# Nanobody variants against a Francisella DUF4440 domain-containing protein

Target, a DUF4440 domain-containing protein from Francisella: MTFLSQTLLDLEKSLLSSKTRFDYKYMSEILTNDFREFGKSGKAYTKQDILQSLLSPIKINLEIINNSFKVNLLEEHIILVTYMTINKYNNQKHNRSSIWVGLNNKWKIKFHQGTTIEG

Starting nanobody (numbered sequentially, not by an antibody scheme): EVQLVESGGGTVQPGGSLRLSCEVSGTISGKGIFGWDRQAPGKQRELVATIASSRFINYADSVKGRFAISRDKDKNTVYLEMNNLKPEDTAVYYCDVLSRIRGTYRAEESWGQGTQVTVSS

A model of the two together, with the target as the first chain:
């Protein structure tokens, strides 16, 4: 039973839940001001891009694949997580990575990237 | 291999205080995040406090202002000062660490056997 790994897993899951993913206050607090995401199409997104997406909520069909979630402790306040997701509708899988940083006694996401797994 | 041994538990009256200690032994190959979890009978294990550095400490809402976590690197010991104890604080308290696997950045978690804290009138 792990205390911090489960916390990070729950934080990643919150970003895949429509309830929390499209909550402005939640997203504004969990993203660092310099957050960047590289999407599978090669498009890059900033924190402001993510916050603007809240105006057009979509159904999120992604689940984290069991036993794929790995934690790498880069520094005491910098954590790299890697995992796989599956899209429930088309079974497309993605490899994903995130960098979480400890700021003001909270874990915030600084970076995310998803890459399609070609079958 | 990292080993954690908790001590300092006991029975106290409501409003009392206890200091838990966690002696850390074995090889820690760099950075670690230490913490305390607790599990009351019939309840899920819950996070109580974490410490990564003096600048990054977190507490569960239920213990904020009453508990203080600290680390003494010279003694390889993590402490939990528990004040103004309440009956709902009754649980087995576990010391935990998230640390690197030797020669890698991959993290692993370890915990001790726990120490009982009982708050009863």
């Amino acid at each position: 039973m792990t205390f911090l790994s489960q916390t990070l897993l729950d934080l990643e899951k919150s970003l895949l839940s429509s309830k929390t993913r499209f909550d402005y206050k939640y997203m504004s607090e969990i993203l660092t001001n310099d957050f960047r995401e590289f999407g599978k199409s090669g498009k890059a997104y900033t924190k402001q891009d993510i916050l603007q997406s809240l105006l057009s909520p979509i159904k999120i069909n992604l689940e984290i694949i069991n036993n794929s979630f790995k934690v790498n402790l880069l520094e005491e306040h910098i954590i790299l997580v890697t995992y796989m997701t599956i899209n429930k509708y088309n079974n497309q899988k993605h490899n994903r990575s995130s960098i979480w940083v400890g700021l003001n006694n909270k874990w915030k996401i600084k970076f995310h990237q998803g890459t399609t797994i070609e079958g | 291999e990292v080993q954690l041994v908790e001590s300092g538990g006991g029975t106290v009256q409501p409003g009392g205080s206890l200091r838990l200690s966690c002696e850390v032994s074995g090889t820690i190959s760099g950075k670690g995040i230490f913490g305390w979890d607790r599990q009351a009978p019939g309840k899920q294990r819950e996070l109580v406090a974490t410490i990564a550095s003096s600048r990054f400490i977190n507490y569960a809402d239920s213990v904020k202002g009453r508990f203080a976590i600290s680390r003494d690197k010279d003694k390889n010991t993590v402490y939990l000062e528990m004040n103004n104890l309440k009956p709902e604080d009754t649980a087995v308290y576990y010391c935990d660490v998230l640390s690197r696997i030797r020669g890698t950045y991959r993290a692993e978690e370890s915990w001790g056997q726990g120490t009982q804290v009982t708050v009863s009138s």

Every structure and outcome here is a computational prediction, and nothing has been measured in a lab.

1. F34Y is probably a neutral change for predicted binding. Phe34 in CDR1 only grazes target Phe3, and tyrosine makes no steady contact, so the added hydroxyl has no evident partner. The starting design stays.

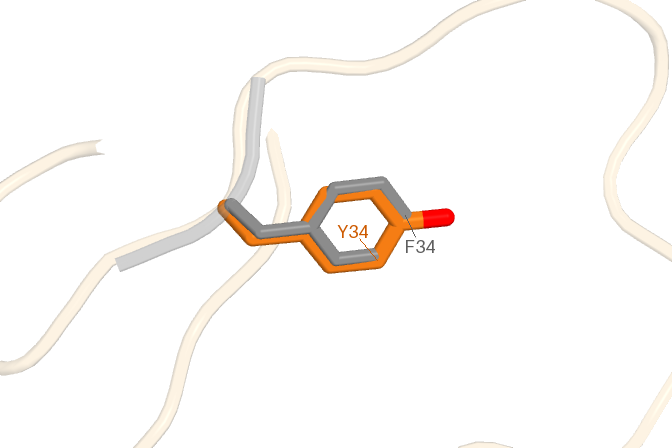
F34Y, with no target residue near enough to draw; close-ups show the old side chain in gray, the new in orange and target residues in blue. Only one of the repeated predictions is pictured each time, with dashes for its possible hydrogen bonds; only those that persist from model to model count as bonds in the text.

2. D96L appears inconsequential for predicted binding. Aspartate and leucine at this CDR3 position both lie against target Phe3, and binder Trp111 gains contact with target Thr2. A hydrophobic neighbor should suit an aromatic ring, but it brings no advantage here and is not kept.

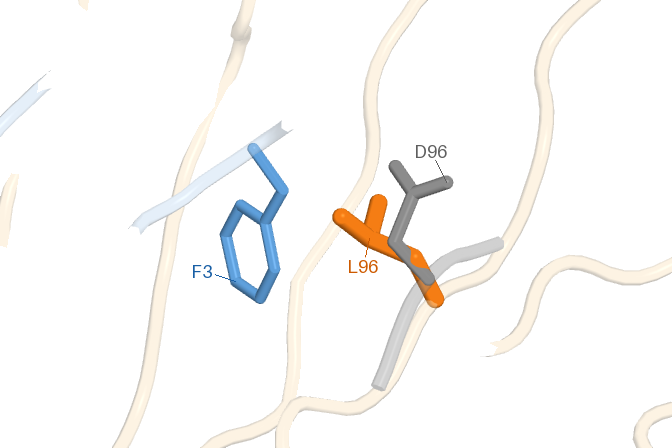
D96L beside target Phe3.

3. Taken on its own, E109R appears to disfavor binding strongly, leaving no reliable modelled complex. Glu109 in CDR3 hydrogen-bonds to the backbone of target Leu4 and Ser5 and to the Ser5 side chain. A carboxylate suits the exposed NH groups at the start of a helix, and positively charged arginine presumably cannot take over that role.

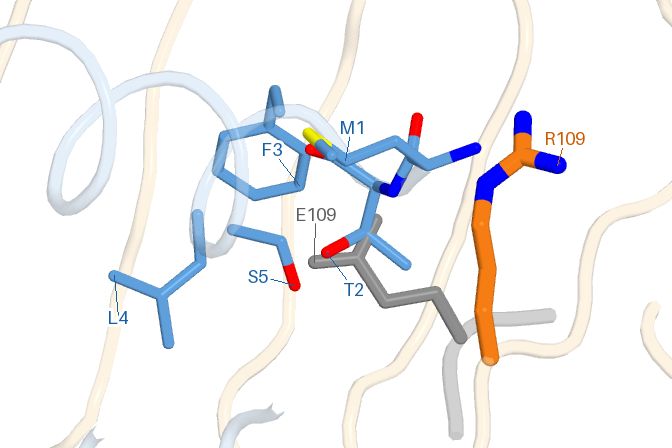
E109R with target residues Met1 through Ser5.

4. With N58T, the binder is predicted to hold the target more avidly. Asn58 in CDR2 only skims target Asn105, whereas the branched threonine settles against it. Binder Leu47 and Leu98 also gain contact with target Thr7 and Leu73, respectively, suggesting a closer overall fit. This variant becomes the best design so far.

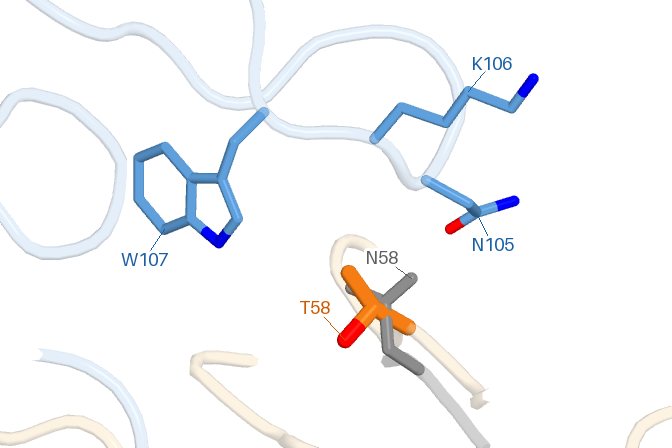
N58T with target Asn105, Lys106 and Trp107.

5. G35W is next, and the modelled binder now engages the target far less readily. Gly35 in CDR1 hardly reaches target Phe3, while tryptophan presses against Thr2 and Leu4. A salt bridge forms between binder Arg71 and target Glu76, but the newly gained Leu47 and Leu98 contacts vanish. The large ring probably wedges the binder out of position.

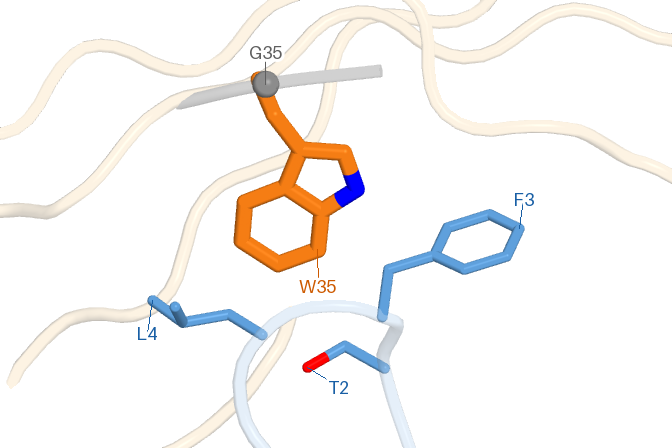
G35W with target Thr2, Phe3 and Leu4.

6. Variant K31I/I33E/R100M is likely a far looser binder than the best design so far, and no dependable complex is predicted. In CDR1, Lys31 had touched target Glu76, and Ile33 had nestled against Leu4, Leu73, Glu76 and Trp107. Arg100 in CDR3 had hydrogen-bonded to the backbone of target Leu73 and Leu74, which methionine's side chain cannot do. Losing those bonds or placing a charge on the hydrophobic patch could each be costly, but the mutations are not tested separately.

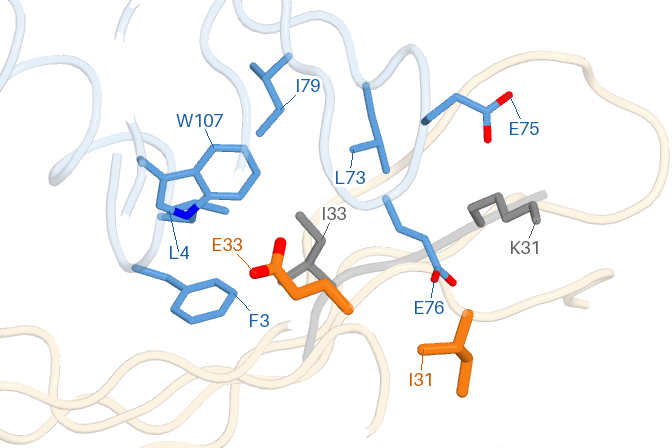
I33E and K31I laid onto the earlier design's pose, near target Leu4, Leu73, Glu75, Glu76 and Trp107.

7. A52S/T58L/L98F probably makes a worse binder in the model. In CDR2, Ser52 adds a hydrogen bond to target Glu76, as do its neighbors Ser53 and Ser54, and Leu58 reaches past target Asn105 to Lys106 and Trp107. In CDR3, Phe98 trades target Phe3 for Val71, while binder Ile33 loses target Leu73 and Leu47 loses Thr7. Disturbed hydrophobic packing may outweigh the new bonds, though no single mutation can be blamed.

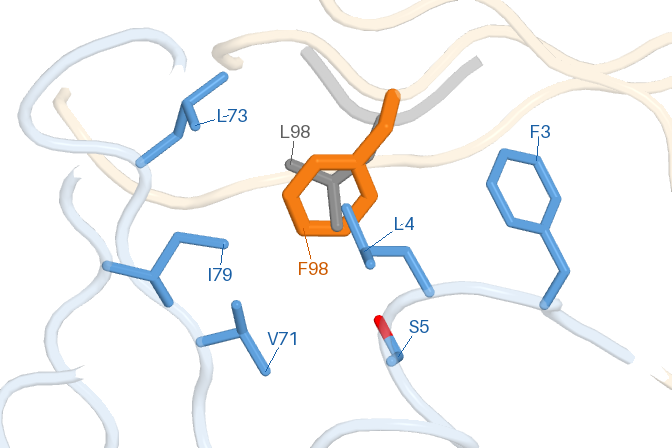
L98F with target Phe3, Leu4, Val71 and Leu73.

8. G35V/Y105L/E109N appears highly detrimental to predicted binding, and the model finds no convincing arrangement. Valine adds bulk at binder Gly35, near target Phe3, and leucine replaces CDR3 Tyr105, which had rested on target Leu74. Asparagine shortens and neutralizes Glu109, which had hydrogen-bonded to target Thr2, Leu4 and Ser5. Variants 3 and 5 make positions 109 and 35 plausible causes, without separating them.

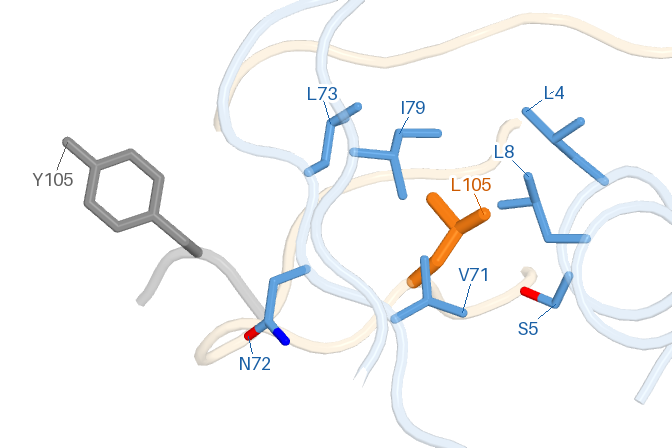
Y105L laid onto the earlier design's pose, with target residues including Val71, Asn72 and Leu73.

9. By itself, Y105T appears binding-neutral in the prediction. Threonine preserves the backbone pairing with target Leu73 and the contact with Leu74, and adds a hydrogen bond to Asn72. Binder Asp61 also gains a salt bridge to target Lys106. The ring seems dispensable, perhaps because the backbone does the main work here. The mutation is not adopted at this step.

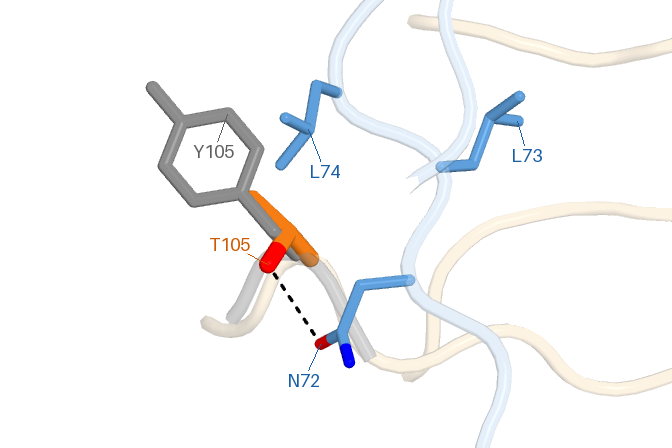
Y105T with target Asn72, Leu73 and Leu74.

10. With R106K, the modelled binder may well bind less avidly. Arg106 in CDR3 leans on target Lys70, despite their like charges, and hydrogen-bonds to Asn72. Lysine only brushes Val71 and Asn72, so it seems to keep the unfavorable charge while giving up the compensating contacts.

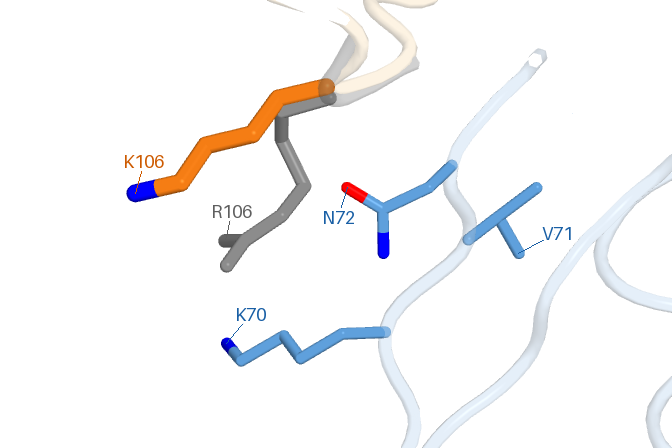
R106K with target Lys70, Val71 and Asn72.

11. Under L98D, the binder is expected to bind far less readily, with no trustworthy placement on the target. Leu98 sits among target Phe3, Leu4 and Leu73. Aspartate would have to shed water to enter this hydrophobic cluster, with no countercharge to repay the cost.

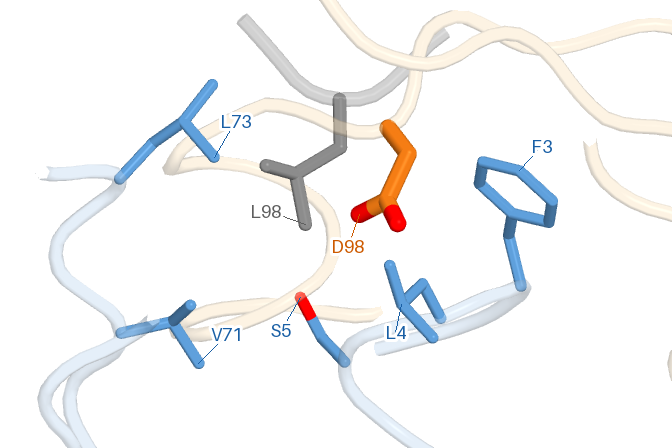
L98D laid onto the earlier design's pose, with target Phe3, Leu4, Val71 and Leu73.

12. Variant F56D is predicted to be far looser than the best design so far. Phe56 in CDR2 covers target Gly102, Asn105, Lys106 and Trp107. Aspartate abandons that surface and only grazes Glu76 and His77, and binder Leu98 loses target Leu73. Repulsion from Glu76 may contribute, but this variant cannot separate the added charge from the missing ring.

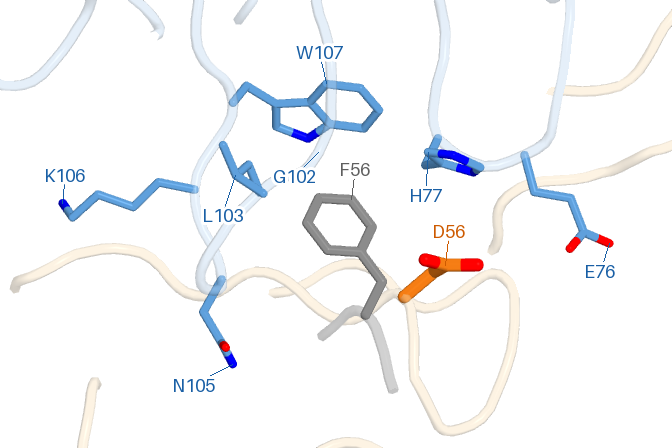
F56D with target Glu76, His77, Gly102, Asn105 and Trp107.

13. R106P probably gives a much worse binder in the model. Proline still touches target Lys70 but loses the hydrogen bond to Asn72, and binder Arg100 and Tyr105 both lose their bonds to the target Leu73 backbone. Rigid and lacking a backbone NH, proline likely distorts the stretch of CDR3 that pairs with this target strand. New contacts from binder Asp96 to target Thr2 and Phe3 do not compensate.

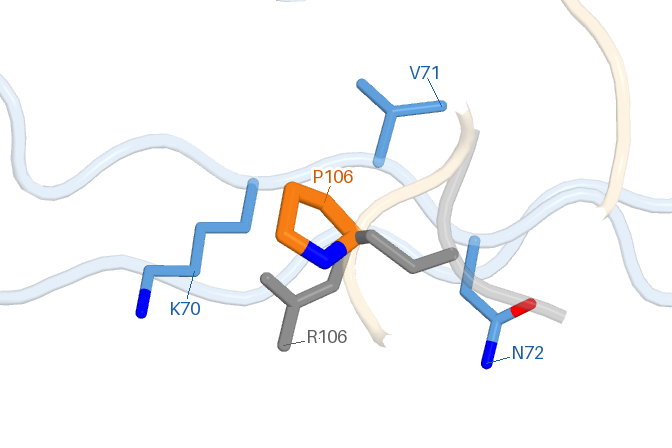
R106P with target Lys70, Val71 and Asn72.

14. G32R/I101V/Y105T appears beneficial to predicted binding. Arg32 in CDR1, like the glycine before it, only skims target Leu73 and Glu76, and position 101 in CDR3 has no steady contact either way. Thr105 again hydrogen-bonds to target Asn72. Binder Lys31 gains target Leu73, while Arg106 comes off Lys70 and forms a backbone hydrogen bond with Asn72. Y105T alone was neutral, so the gain seems to need at least one other mutation, though the contacts do not show which. All three are carried forward.

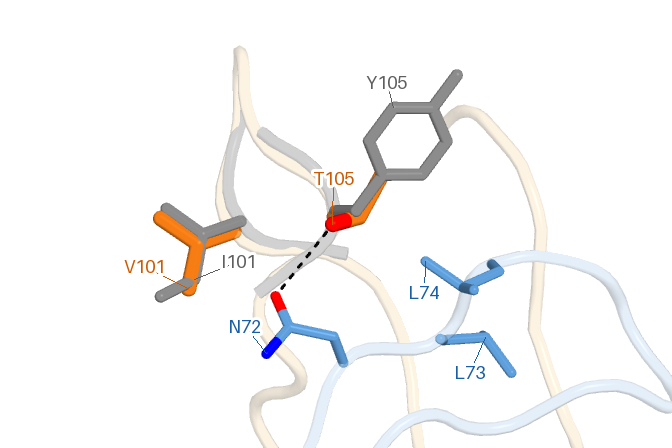
Y105T and I101V, with target Asn72, Leu73 and Leu74.

15. Taken on its own, F56S appears to favor binding in the model. Serine gives up the ring's contacts with target Gly102, Asn105 and Trp107 and hardly reaches Glu76 and His77. However, binder Thr58 now meets target Lys106 and Trp107, and Tyr59 pairs its backbone with target Asn105. The smaller residue probably lets CDR2 move closer to this loop. Aspartate's poor result may therefore reflect its charge, although it was tried in an earlier background. F56S joins the best design so far.

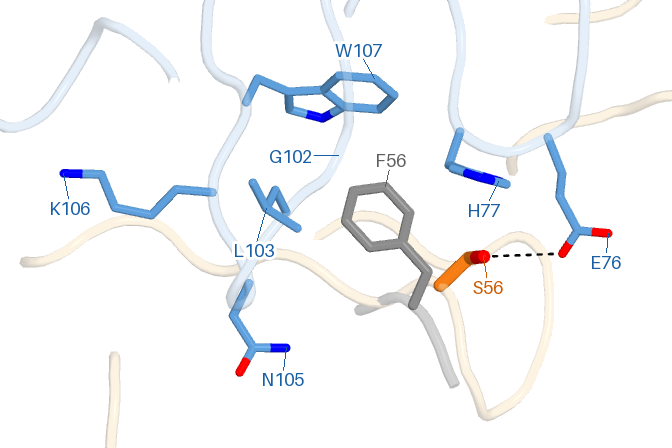
F56S with target Glu76, His77, Gly102, Asn105 and Trp107.

16. With F34Q, the binder is expected to bind less avidly. Both side chains only graze target Phe3, so the effect looks indirect. Binder Lys31 loses target Leu73, Ile57 its hydrogen bond to Asn105, and Glu109 its bond to the Thr2 backbone, although binder Lys75 gains a salt bridge to target Glu76. Since tyrosine was tolerated, an aromatic ring here may support the binder's own loops.

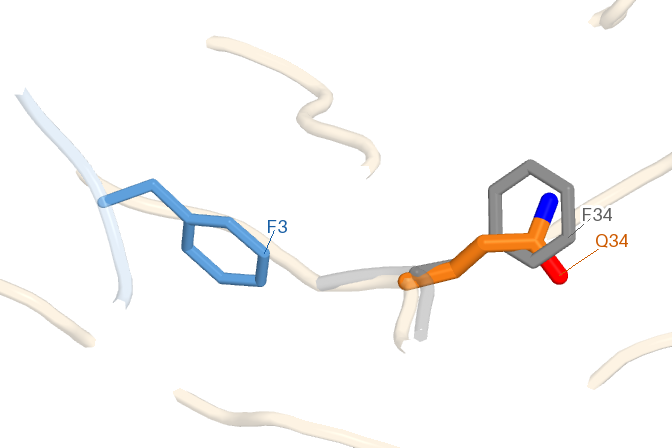
F34Q beside target Phe3.

17. After R106S, the modelled binder engages the target about as before. Serine retains the backbone hydrogen bond to target Asn72 and removes the like charge near Lys70, without a net gain. In this background, the main chain seems to matter more than the long side chain. Arg106 stays.

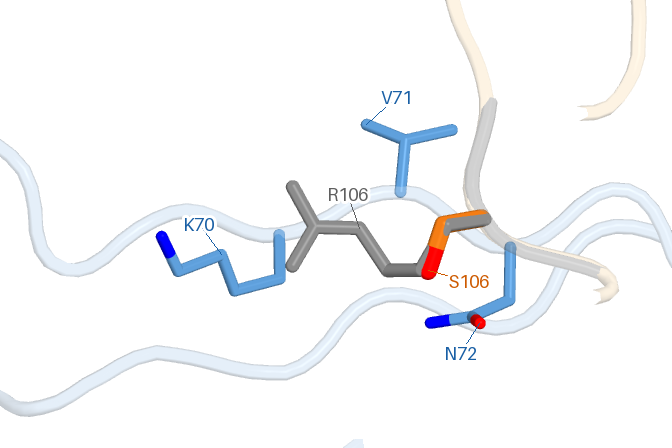
R106S with target Lys70, Val71 and Asn72.

18. Variant T50I is computed to be far looser than the best design so far. Both residues at this CDR2 position touch target Phe3. With isoleucine, binder Asp37 also meets Phe3, but Ala52 loses target Glu76 and Thr58 loses Asn105 and Lys106. The extra bulk or the missing hydroxyl probably shifts CDR2 away from the target.

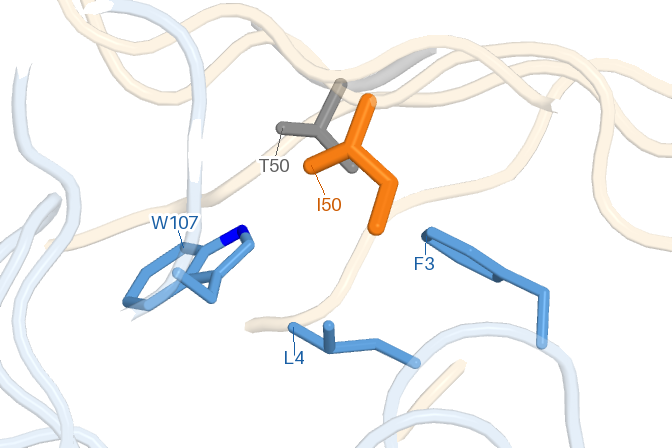
T50I with target Phe3, Leu4 and Trp107.

19. T58V probably weakens predicted binding. Valine has nearly threonine's shape and touches the same target residues, Asn105, Lys106 and Trp107. Farther off, binder Leu98 loses target Phe3 and Glu109 loses its bond to the Thr2 backbone. The hydroxyl may suit this partly polar site better than a methyl, though the local contacts do not explain the difference. Thr58 stays.

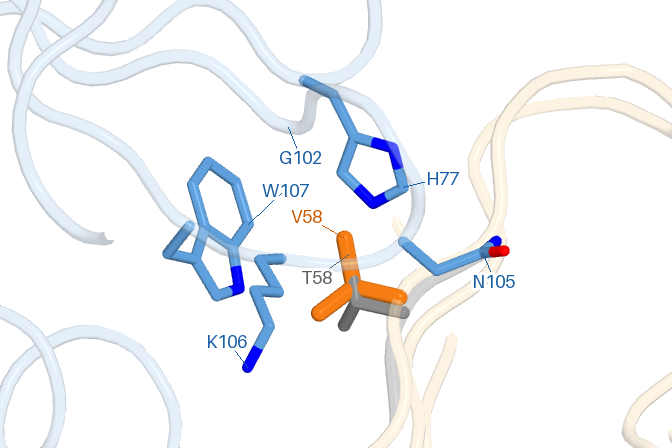
T58V with target Asn105, Lys106 and Trp107.

The best design overall is variant 15, which carries G32R/F56S/N58T/I101V/Y105T. It has a confidently modelled interface and is predicted to bind far better than the starting nanobody.

Final sequence: EVQLVESGGGTVQPGGSLRLSCEVSGTISGKRIFGWDRQAPGKQRELVATIASSRSITYADSVKGRFAISRDKDKNTVYLEMNNLKPEDTAVYYCDVLSRVRGTTRAEESWGQGTQVTVSS

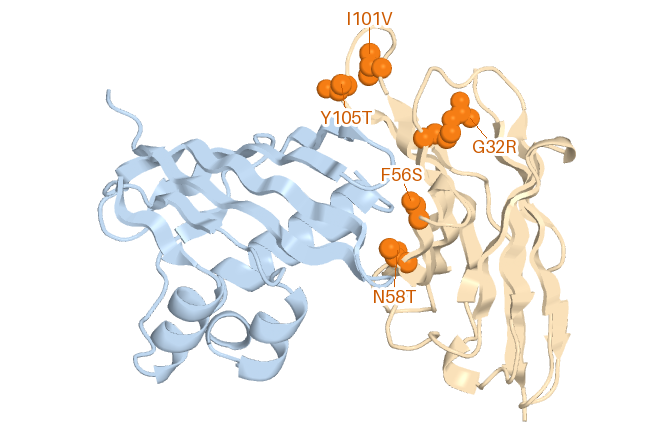
The whole final complex, with the target in pale blue, the binder in pale orange and side chains that differ from the start as orange spheres.

Against this target, the predictions favor hydrophobic cover for Phe3, Leu4, Leu73 and Trp107, supplied mainly by binder Ile33 and Leu98. They also favor binder Glu109 as a hydrogen-bond acceptor at the start of the target's first helix. CDR3 pairs with the target strand from Val71 to Leu74 through the backbone of binder residues 105 to 107, helped by the Arg100 side chain. Binder position 105 accepts tyrosine or threonine, and position 106 accepts arginine or, in the later background, serine.

In CDR2, the predictions favor small, uncharged, polar residues: Thr50 beside target Phe3, and Ser56 with Thr58 near target Asn105 to Trp107. In CDR1, they favor an aromatic residue at 34 and glycine at 35.

The changes to avoid in the binder, according to the models, are negative charge at 56 or 98, charge reversal at 109, proline or lysine at 106, bulk at 35, and replacing Thr50 or Thr58 with purely hydrophobic side chains. Added contacts often bring no predicted gain, and preserving the fit across all these target surfaces appears to matter more.